# Tuning a minibinder against a Bacillus anthracis deacetylase

The starting design is a 78-residue minibinder that lays two helices across a loop-rich surface of its target, the probable N-acetyl-alpha-D-glucosaminyl L-malate deacetylase 2 of Bacillus anthracis. All structures and effects on binding are computed, and none has been tested experimentally.

Target sequence: MKNERHVLIVFPHPDDESYCVAGTILAYTQRNVPLTYVCLTLGEMGRAMGNPPFATRESLYAIREKELKRATNILGIKDLRMMGYRDKTLEFETPGELRRVIQKCVEELNPSLVISFYPGYAVHPDHDATGEAVAEALATIPENKRPTFYAVAFANNHEAEIGPPHVKNEVKEYVPKKLEALQAHASQFATKVTELKREYEDGVTETVEWLEREPFWIYPFKDKNK

Starting binder: QKEKKMSRKERRERNLKNLKRRGYHLSYFAEELMEAQEAYAESDEDSREEDRFNLQDAQRDFERALARFLKALAEFLQ

Computed backbone of the complex, before any changes:
């Protein structure tokens, strides 16, 4: 993995970081690379309440906040920013609002790498809105000063449209910590982690690939002078 | 310079891209609705009210996604 000055991660929901990029985060934080995670909502409109259930609709907000803090501690994230936007509503924010929030973070942190969702290829409207805001914020920076944007994509058949991943980070050494971070999101993943551990021990191909490698697309900005 | 005309091809491509995006969202909420329907069908006395609320919530999300898809479809077909 390339050395970075500062890594900025922007996702809409608690657990996105552990599901998508936990091994990559650990690779940076264990090398003492500065890393900031901006989480836009607390996922309070989610329908998973634990298995067996231990949350309610009214308590989920507070529970997921605690889970997120636990997960980010396991991942070595020292700069977690919880932005207080409402789950399921990010595409309805005032035009430019999310872009300006991200611009402010970029100006403050001067990141060399930004990680978020690939606009239009991340399935959920909150994912797409977040990725679009990141893309818009970074597009205002001249190409020679713009951080690299690693975008996560997983829409059906997305590689036919955006090609294969540009980067696959090898994160096998971090798999135990990835599983701990997922487990910290107990309301969302408790029983799923047990199954993932079993499949990993059994060498199930899809599970090994998912846990040991983290794919990214380098977002293709369009500059006017090209 | 500010009043740039969008070509017919550029407008069609933009509308198709938006239609595809709304299609992905619709598919996501259809799967969420199916899962909520299954949970309600399997509910017991202790879980039934929460599972019913979750089903209604998933139905509203799906209906919103469908309306947005249909709007994108209409714009694409013009």
């Amino acid at each position: 993995m390339k050395n970075e000055r500062h890594v900025l991660i922007v996702f809409p929901h608690p657990d996105d970081e552990s599901y998508c990029v936990a091994g990559t985060i650990l690779a940076y934080t264990q090398r003492n690379v500065p890393l900031t995670y901006v989480c836009l909502t607390l996922g309070e409109m989610g329908r998973a309440m634990g298995n067996p259930p231990f949350a309610t609709r009214e308590s989920l907000y507070a529970i997921r906040e605690k889970e997120l803090k636990r997960a980010t501690n396991i991942l070595g994230i020292k700069d977690l920013r919880m932005m207080g936007y409402r789950d399921k509503t990010l595409e309805f924010e005032t035009p430019g609002e999310l872009r300006r929030v991200i611009q402010k973070c970029v100006e403050e942190l001067n990141p060399s790498l930004v990680i978020s969702f690939y606009p239009g290829y991340a399935v959920h409207p909150d994912h797409d809105a977040t990725g679009e805001a990141v893309a818009e914020a970074l597009a205002t920076i001249p190409e020679n000063k713009r951080p690299t944007f690693y975008a996560v994509a997983f829409a059906n058949n997305h590689e036919a449209e955006i090609g294969p991943p540009h980067v696959k980070n090898e994160v096998k050494e971090y798999v135990p910590k990835k599983l701990e971070a997922l487990q910290a999101h107990a309301s969302q993943f408790a029983t799923k982690v047990t199954e993932l551990k079993r499949e990993y021990e059994d060498g199930v191909t899809e599970t090994v690939e998912w846990l040991e490698r983290e794919p990214f697309w380098i977002y293709p900005f369009k500059d006017k002078n090209k | 310079q500010k009043e740039k005309k969008m070509s017919r091809k550029e407008r069609r491509e933009r509308n198709l891209k938006n239609l595809k995006r709304r299609g992905y969202h619709l598919s996501y909420f259809a799967e969420e609705l199916m899962e909520a329907q299954e949970a309600y069908a399997e509910s017991d006395e202790d879980s039934r009210e929460e599972d019913r609320f979750n089903l209604q919530d998933a139905q509203r999300d799906f209906e919103r996604a469908l309306a947005r898809f249909l709007k994108a479809l209409a714009e694409f077909l013009q």

On the binder's first helix, His25 and Phe29 rest against target Pro125, and His25 also hydrogen-bonds to target Asp128. Binder Arg21, Tyr24 and Tyr28 line the neighboring target loop, Gly120 to His124. Binder Lys20, Arg22 and Glu32 form salt bridges with target Glu161, Glu91 and Arg47, respectively.

The second helix presents Glu50, Asp57 and Asp61 to a positive patch formed by target Arg47, Arg57 and Lys88. Farther along, binder Arg68 pairs with target Glu91 and leans on Phe92.

Each variant is built from the working design, the best so far, and compared with it.

## H25L, F53Y and R68I

What happens when binder His25 and Arg68 turn hydrophobic and Phe53 gains a hydroxyl?

Prediction: The variant ranks far lower. Leucine cannot reproduce histidine's hydrogen bond to target Asp128, nor isoleucine the salt bridge to Glu91, while tyrosine alters a ring lying against target Arg57. The binder cannot be placed reliably, so its new contacts are unknown.

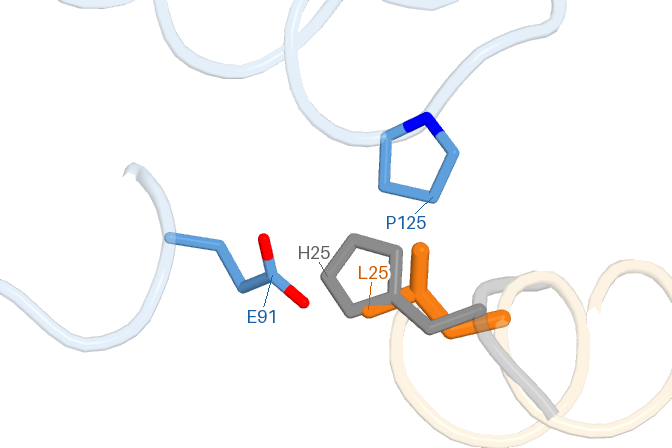
H25L near target Glu91 and Pro125, with the old binder overlaid on the new pose (old side chain gray, new orange, target residues blue). Throughout, dashed lines are the polar contacts of just the one model drawn; some don't hold up in repeat predictions, and the text doesn't count them.

## H25M and R68M

How does flexible methionine fare at binder positions 25 and 68?

Prediction: The pair is expected to reduce affinity sharply. No dependable pose emerges. Methionine can mold itself to a surface, but offers neither histidine's polar ring nor arginine's charge.

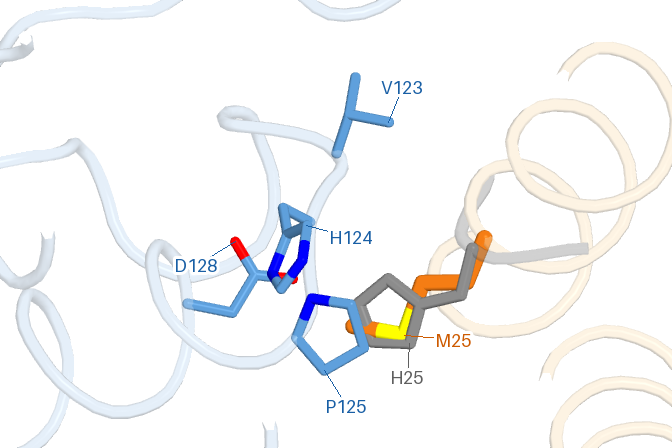
H25M beside target Val123, His124, Pro125 and Asp128.

## R21T and H25I

What about two branched side chains on the binder's first helix?

Prediction: Binding is predicted to diminish greatly. Threonine shortens the side chain that reaches target Gly120, and isoleucine removes the ring against Pro125. The pose is uncertain even with binder Arg68 intact.

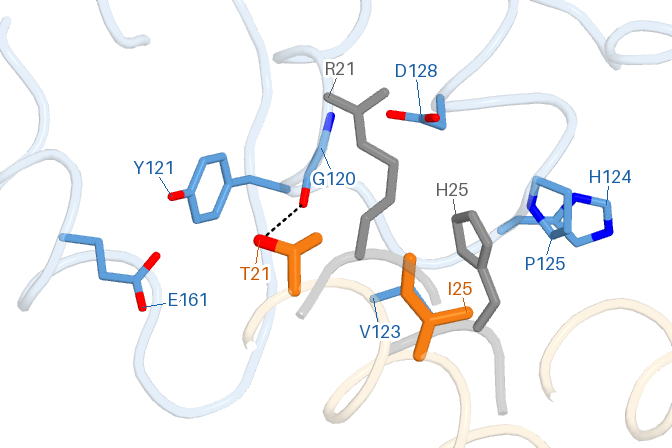
R21T and H25I with target Gly120, Tyr121, Pro125 and Asp128.

## H25V and R68M

Can valine stand in for binder His25, with methionine at position 68?

Prediction: This variant ranks lower. The new side chains cannot make the old polar contacts with target Asp128 and Glu91. With no trustworthy pose, it is unclear why the drop is milder than with methionine at both positions.

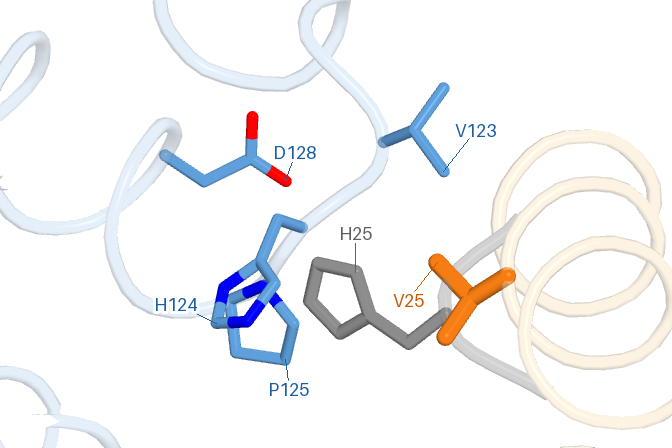
H25V next to target Val123, His124, Pro125 and Asp128.

## H25W and A58H

What do larger rings do at binder positions 25 and 58?

Prediction: They are expected to hurt badly. Tryptophan may crowd the site at target Pro125, and histidine replaces an alanine that only grazes target Arg47. Placement is again unresolved. Every variant so far replaces binder His25, suggesting that it matters, though none changes it alone.

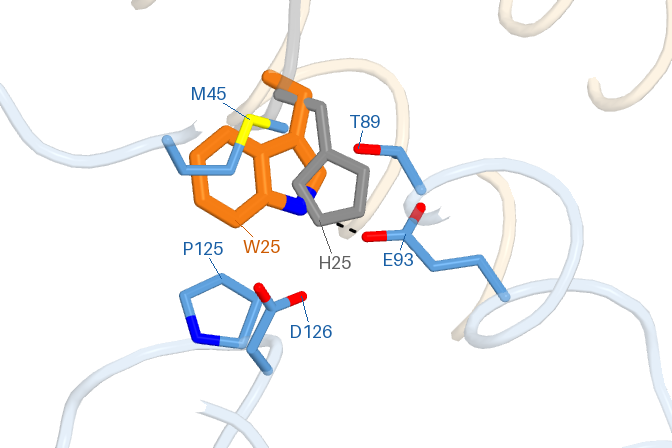
H25W with target Met45, Thr89, Glu93 and Pro125, the old binder overlaid on the new pose.

## Y24Q and R68F

What if the binder gives up a ring at position 24 and gains one at 68?

Prediction: The variant ranks far higher and becomes the working design. Binder Tyr24 lies against target Tyr121 and Ala155, whereas Gln24 hydrogen-bonds to the backbone of target Gly120. Binder Phe68 gives up the salt bridge to target Glu91 but stays against Phe92, plausibly a better partner for a ring than for a charge. Either substitution could account for the gain. Arg68 is evidently replaceable, which points further to His25 in the earlier losses.

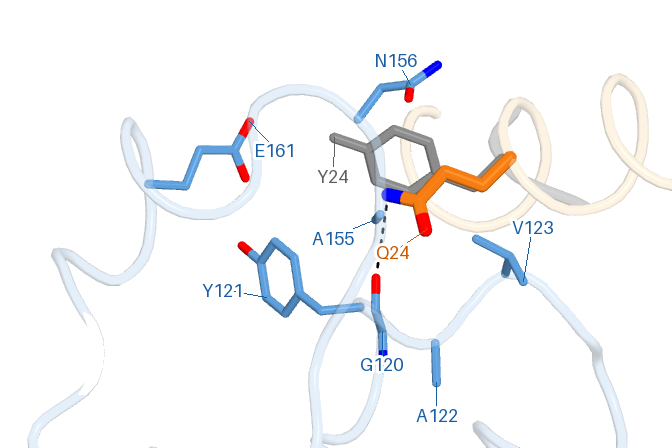
Y24Q among target Gly120, Tyr121, Val123 and Ala155.

## Y28Q and D61Q

Does glutamine suit binder positions 28 and 61?

Prediction: Affinity is expected to fall steeply. The substitutions remove a ring resting on target His124 and a charge paired with target Arg47 and Lys88. Weakening both helices' hold may be why no reliable pose remains.

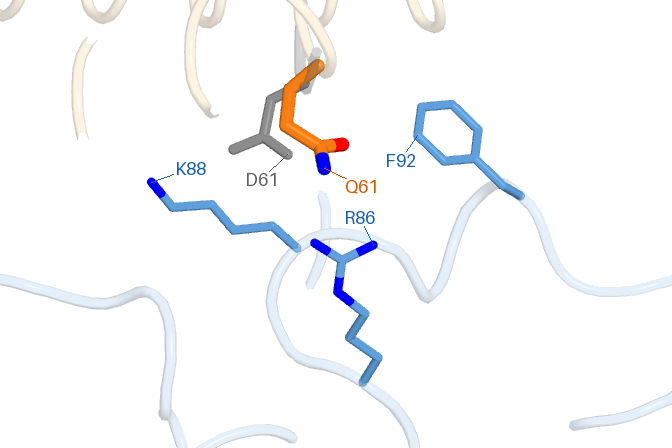
D61Q near target Arg86, Lys88 and Phe92, with the old binder overlaid on the new pose.

## K17F, N18I and D57E

How do two hydrophobic substitutions combine with a longer acid at binder position 57?

Prediction: Together they are predicted to diminish binding. Binder Phe17 gains contact with target Gly120 and Tyr121, while Ile18 stays off the interface. Binder Glu57 pairs with target Arg57, abandoning aspartate's partners, Arg47 and Lys88. Contacts also appear elsewhere, so the cause of the loss is unclear.

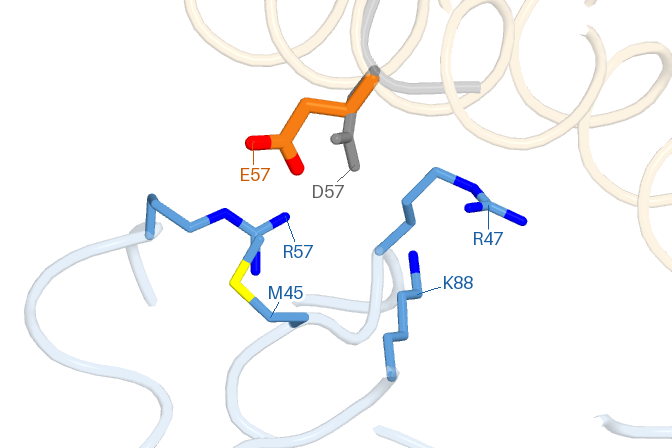
D57E with target Met45, Arg47, Arg57 and Lys88.

## Q24R and N54D

What follows from adding charges at binder positions 24 and 54?

Prediction: The variant probably ranks lower. Binder Arg24 keeps the hydrogen bond to target Gly120 and reaches Tyr121. Binder Asp54 stays against target Arg47 and adds a salt bridge to target Arg57. However, binder Asp57 loses its bridges to target Arg47 and Lys88, which may outweigh those gains.

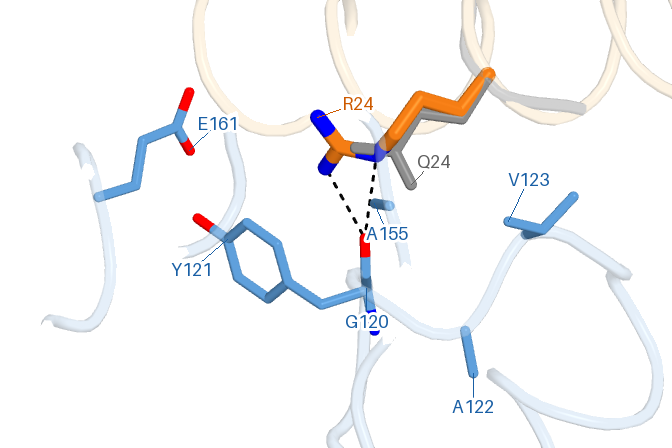
Q24R beside target Gly120, Tyr121, Ala155 and Glu161.

## N54E, D57A and F68Y

What if the binder's acid moves from position 57 to 54, and Phe68 becomes tyrosine?

Prediction: The combination is expected to hurt. Binder Glu54 bridges target Arg47 and Arg57, and binder Tyr68 still meets target Phe92. But Ala57 makes no lasting contact, and binder Glu32 and Asp61 lose their bridges to target Arg47. The placement of charge seems to matter here.

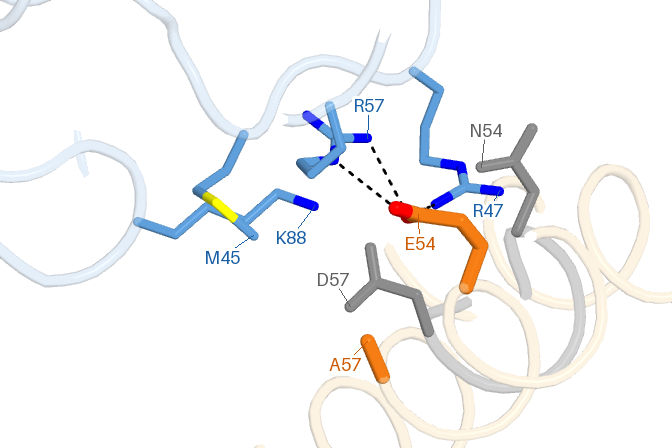
N54E and D57A with target Arg47, Arg57 and Lys88.

## E50F, N54S and D57E

How does the binder's second helix fare with a new ring, a serine and a longer acid?

Prediction: This set is predicted to boost binding, and all three substitutions enter the working design. Binder Glu50, by now only brushing target Arg57, gives way to a phenylalanine that settles on the nonpolar target residues Met49 and Pro53. Binder Ser54 hydrogen-bonds to target Arg47, where asparagine simply rests against it. Binder Glu57 again switches to target Arg57, while binder Asp61 loses its bridge to target Arg47.

Since D57E also appears in a lower-ranked variant, its companions may supply the benefit, though neither is tested alone.

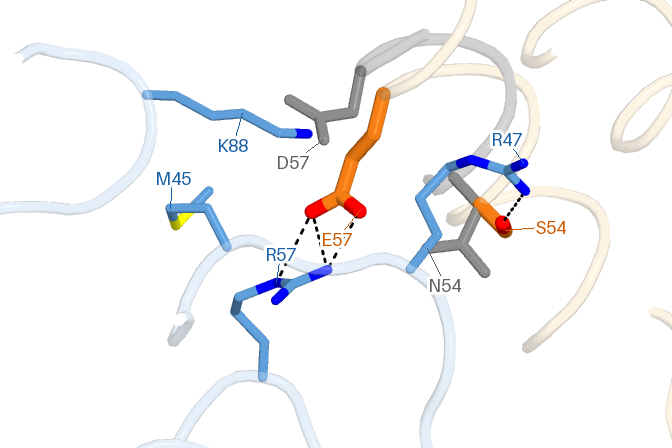
D57E and N54S with target Met45, Arg47, Arg57 and Lys88.

## F53E and L66R

What happens when two hydrophobic binder residues become charged?

Prediction: The ranking holds about steady. Binder Phe53 now only skims target Arg57, and Glu53 makes no lasting contact. Position 66 is off the interface either way, so little seems at stake. Neither substitution is kept.

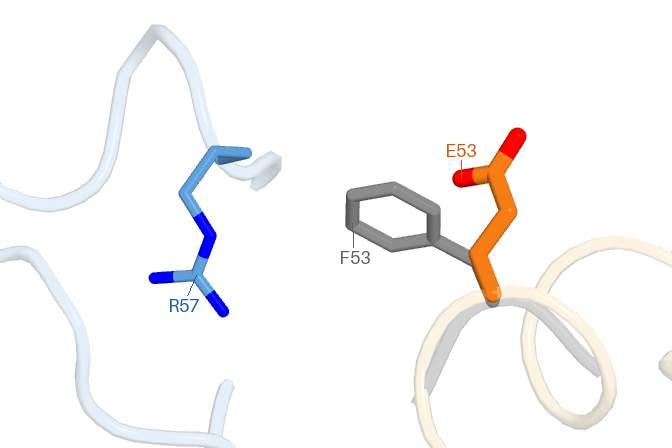
F53E near target Arg57.

## K5G, M34A and E63R

Does it matter if a binder loop and both helices change together?

Prediction: Expected affinity is essentially unchanged, and the working design stays. None of these positions holds a target contact before or after. Binder Gln24 trades its hydrogen bond to target Gly120 for contact with Ala155, hinting that this bond is dispensable.

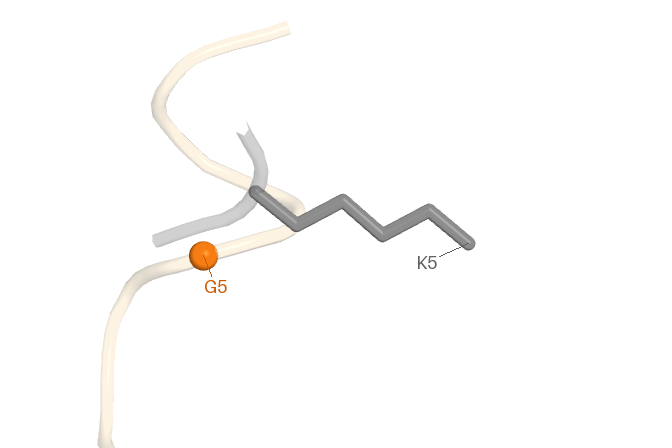
K5G, with no target residue close enough to draw.

## E32R and R64F

What comes of reversing the charge at binder position 32 and placing a ring at 64?

Prediction: The variant ranks far lower. Binder Glu32 holds target Arg47 through a salt bridge and a backbone hydrogen bond. Arg32 keeps neither, plausibly because like charges repel. Binder Phe64 also loses arginine's contact with target Phe92, and binder Phe50 and Ser54 let go of target Pro53 and Arg47, respectively. Both substitutions may contribute.

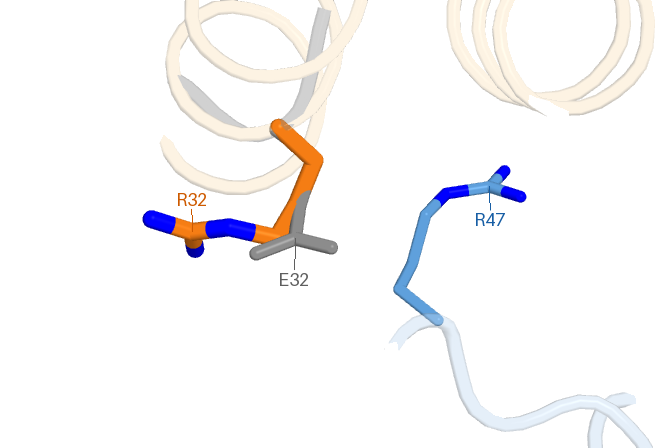
E32R near target Arg47.

## K9E and R21M

What if binder Lys9 becomes acidic and Arg21 neutral?

Prediction: The pair is expected to enhance affinity slightly and is carried forward. Binder Met21 lies against target Gly120 and Asp128 as arginine does, without the salt bridge to Glu132. Position 9 remains off the interface. Binder His25 gains contact with target Val123, while binder Gln24 loses its hydrogen bond. These mixed changes do not clearly explain the small gain.

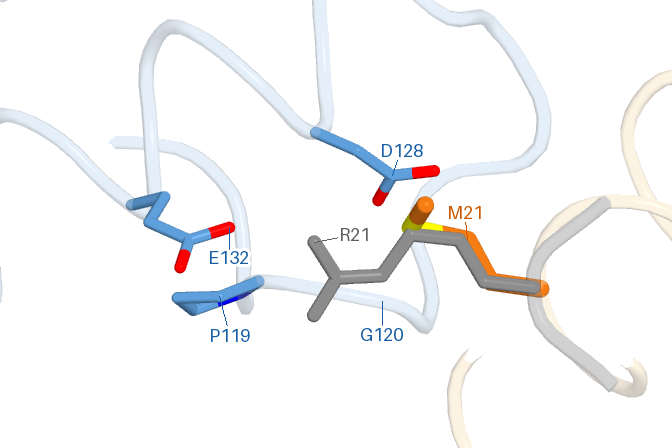
R21M among target Pro119, Gly120, Asp128 and Glu132.

## M6L, S7T and Q24N

How do two conservative loop substitutions and a shorter amide affect the binder?

Prediction: The variant ranks about the same and is set aside. Positions 6 and 7 stay clear of the target. Binder Asn24 rests on target Val123, where Gln24 only grazes that loop, apparently an even exchange.

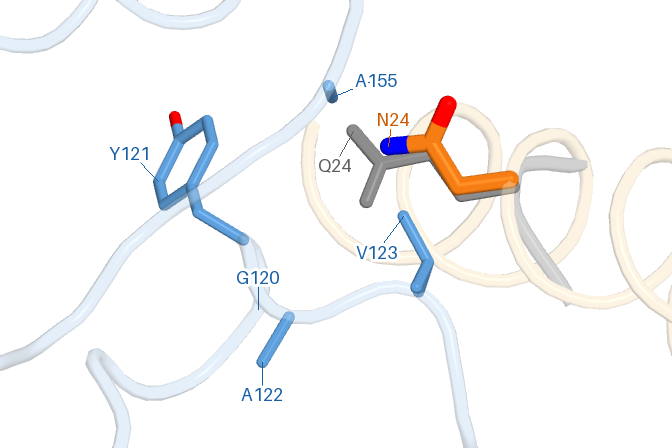
Q24N beside target Gly120, Tyr121, Ala122 and Val123.

## E35N and F68V

What is the effect of smaller side chains at binder positions 35 and 68?

Prediction: They are expected neither to help nor to hurt appreciably, and are not kept. Binder Asn35 gives up only a glancing contact with target Arg47. Binder Val68 still touches target Phe92, suggesting that nonpolar contact suffices there without a ring.

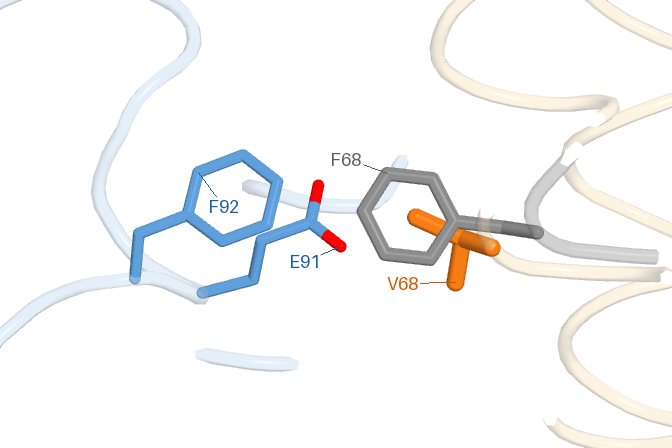
F68V next to target Glu91 and Phe92.

## The design with K9E, R21M, Y24Q, E50F, N54S, D57E and R68F

The best design overall carries these seven substitutions. It ranks far higher than the start, and its interface is modeled with confidence.

Final binder: QKEKKMSREERRERNLKNLKMRGQHLSYFAEELMEAQEAYAESDEDSREFDRFSLQEAQRDFERALAFFLKALAEFLQ

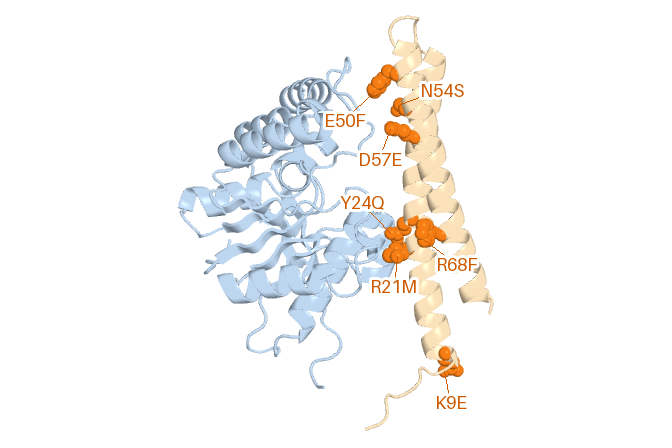
The final complex, with the target pale blue, the binder pale orange and side chains that differ from the start as orange spheres.

## What this target wants from a binder

On the binder's first helix, the predictions favor His25, whose polar ring fits against target Val123, His124 and Pro125 while hydrogen-bonding to Asp128. Aromatic binder residues Tyr28 and Phe29 extend that surface, and Met21 covers target Gly120. Binder Lys20 and Arg22 meet target acids, and either amide side chain serves at position 24.

At the positive patch, the models favor binder acids at 32, 57 and 61, facing target Arg47, Arg57 and Lys88, respectively, with binder Ser54 hydrogen-bonding to Arg47. Nonpolar contacts flank this network: binder Phe50 on target Met49 and Pro53, and phenylalanine or valine at binder position 68 on target Phe92.

Because substitutions come in groups, these individual roles are inferences. The predictions argue against hydrophobic replacements for binder His25, a positive charge at position 32, losing Tyr28 and Asp61 together, and assuming that an added salt bridge helps without checking the ones it displaces.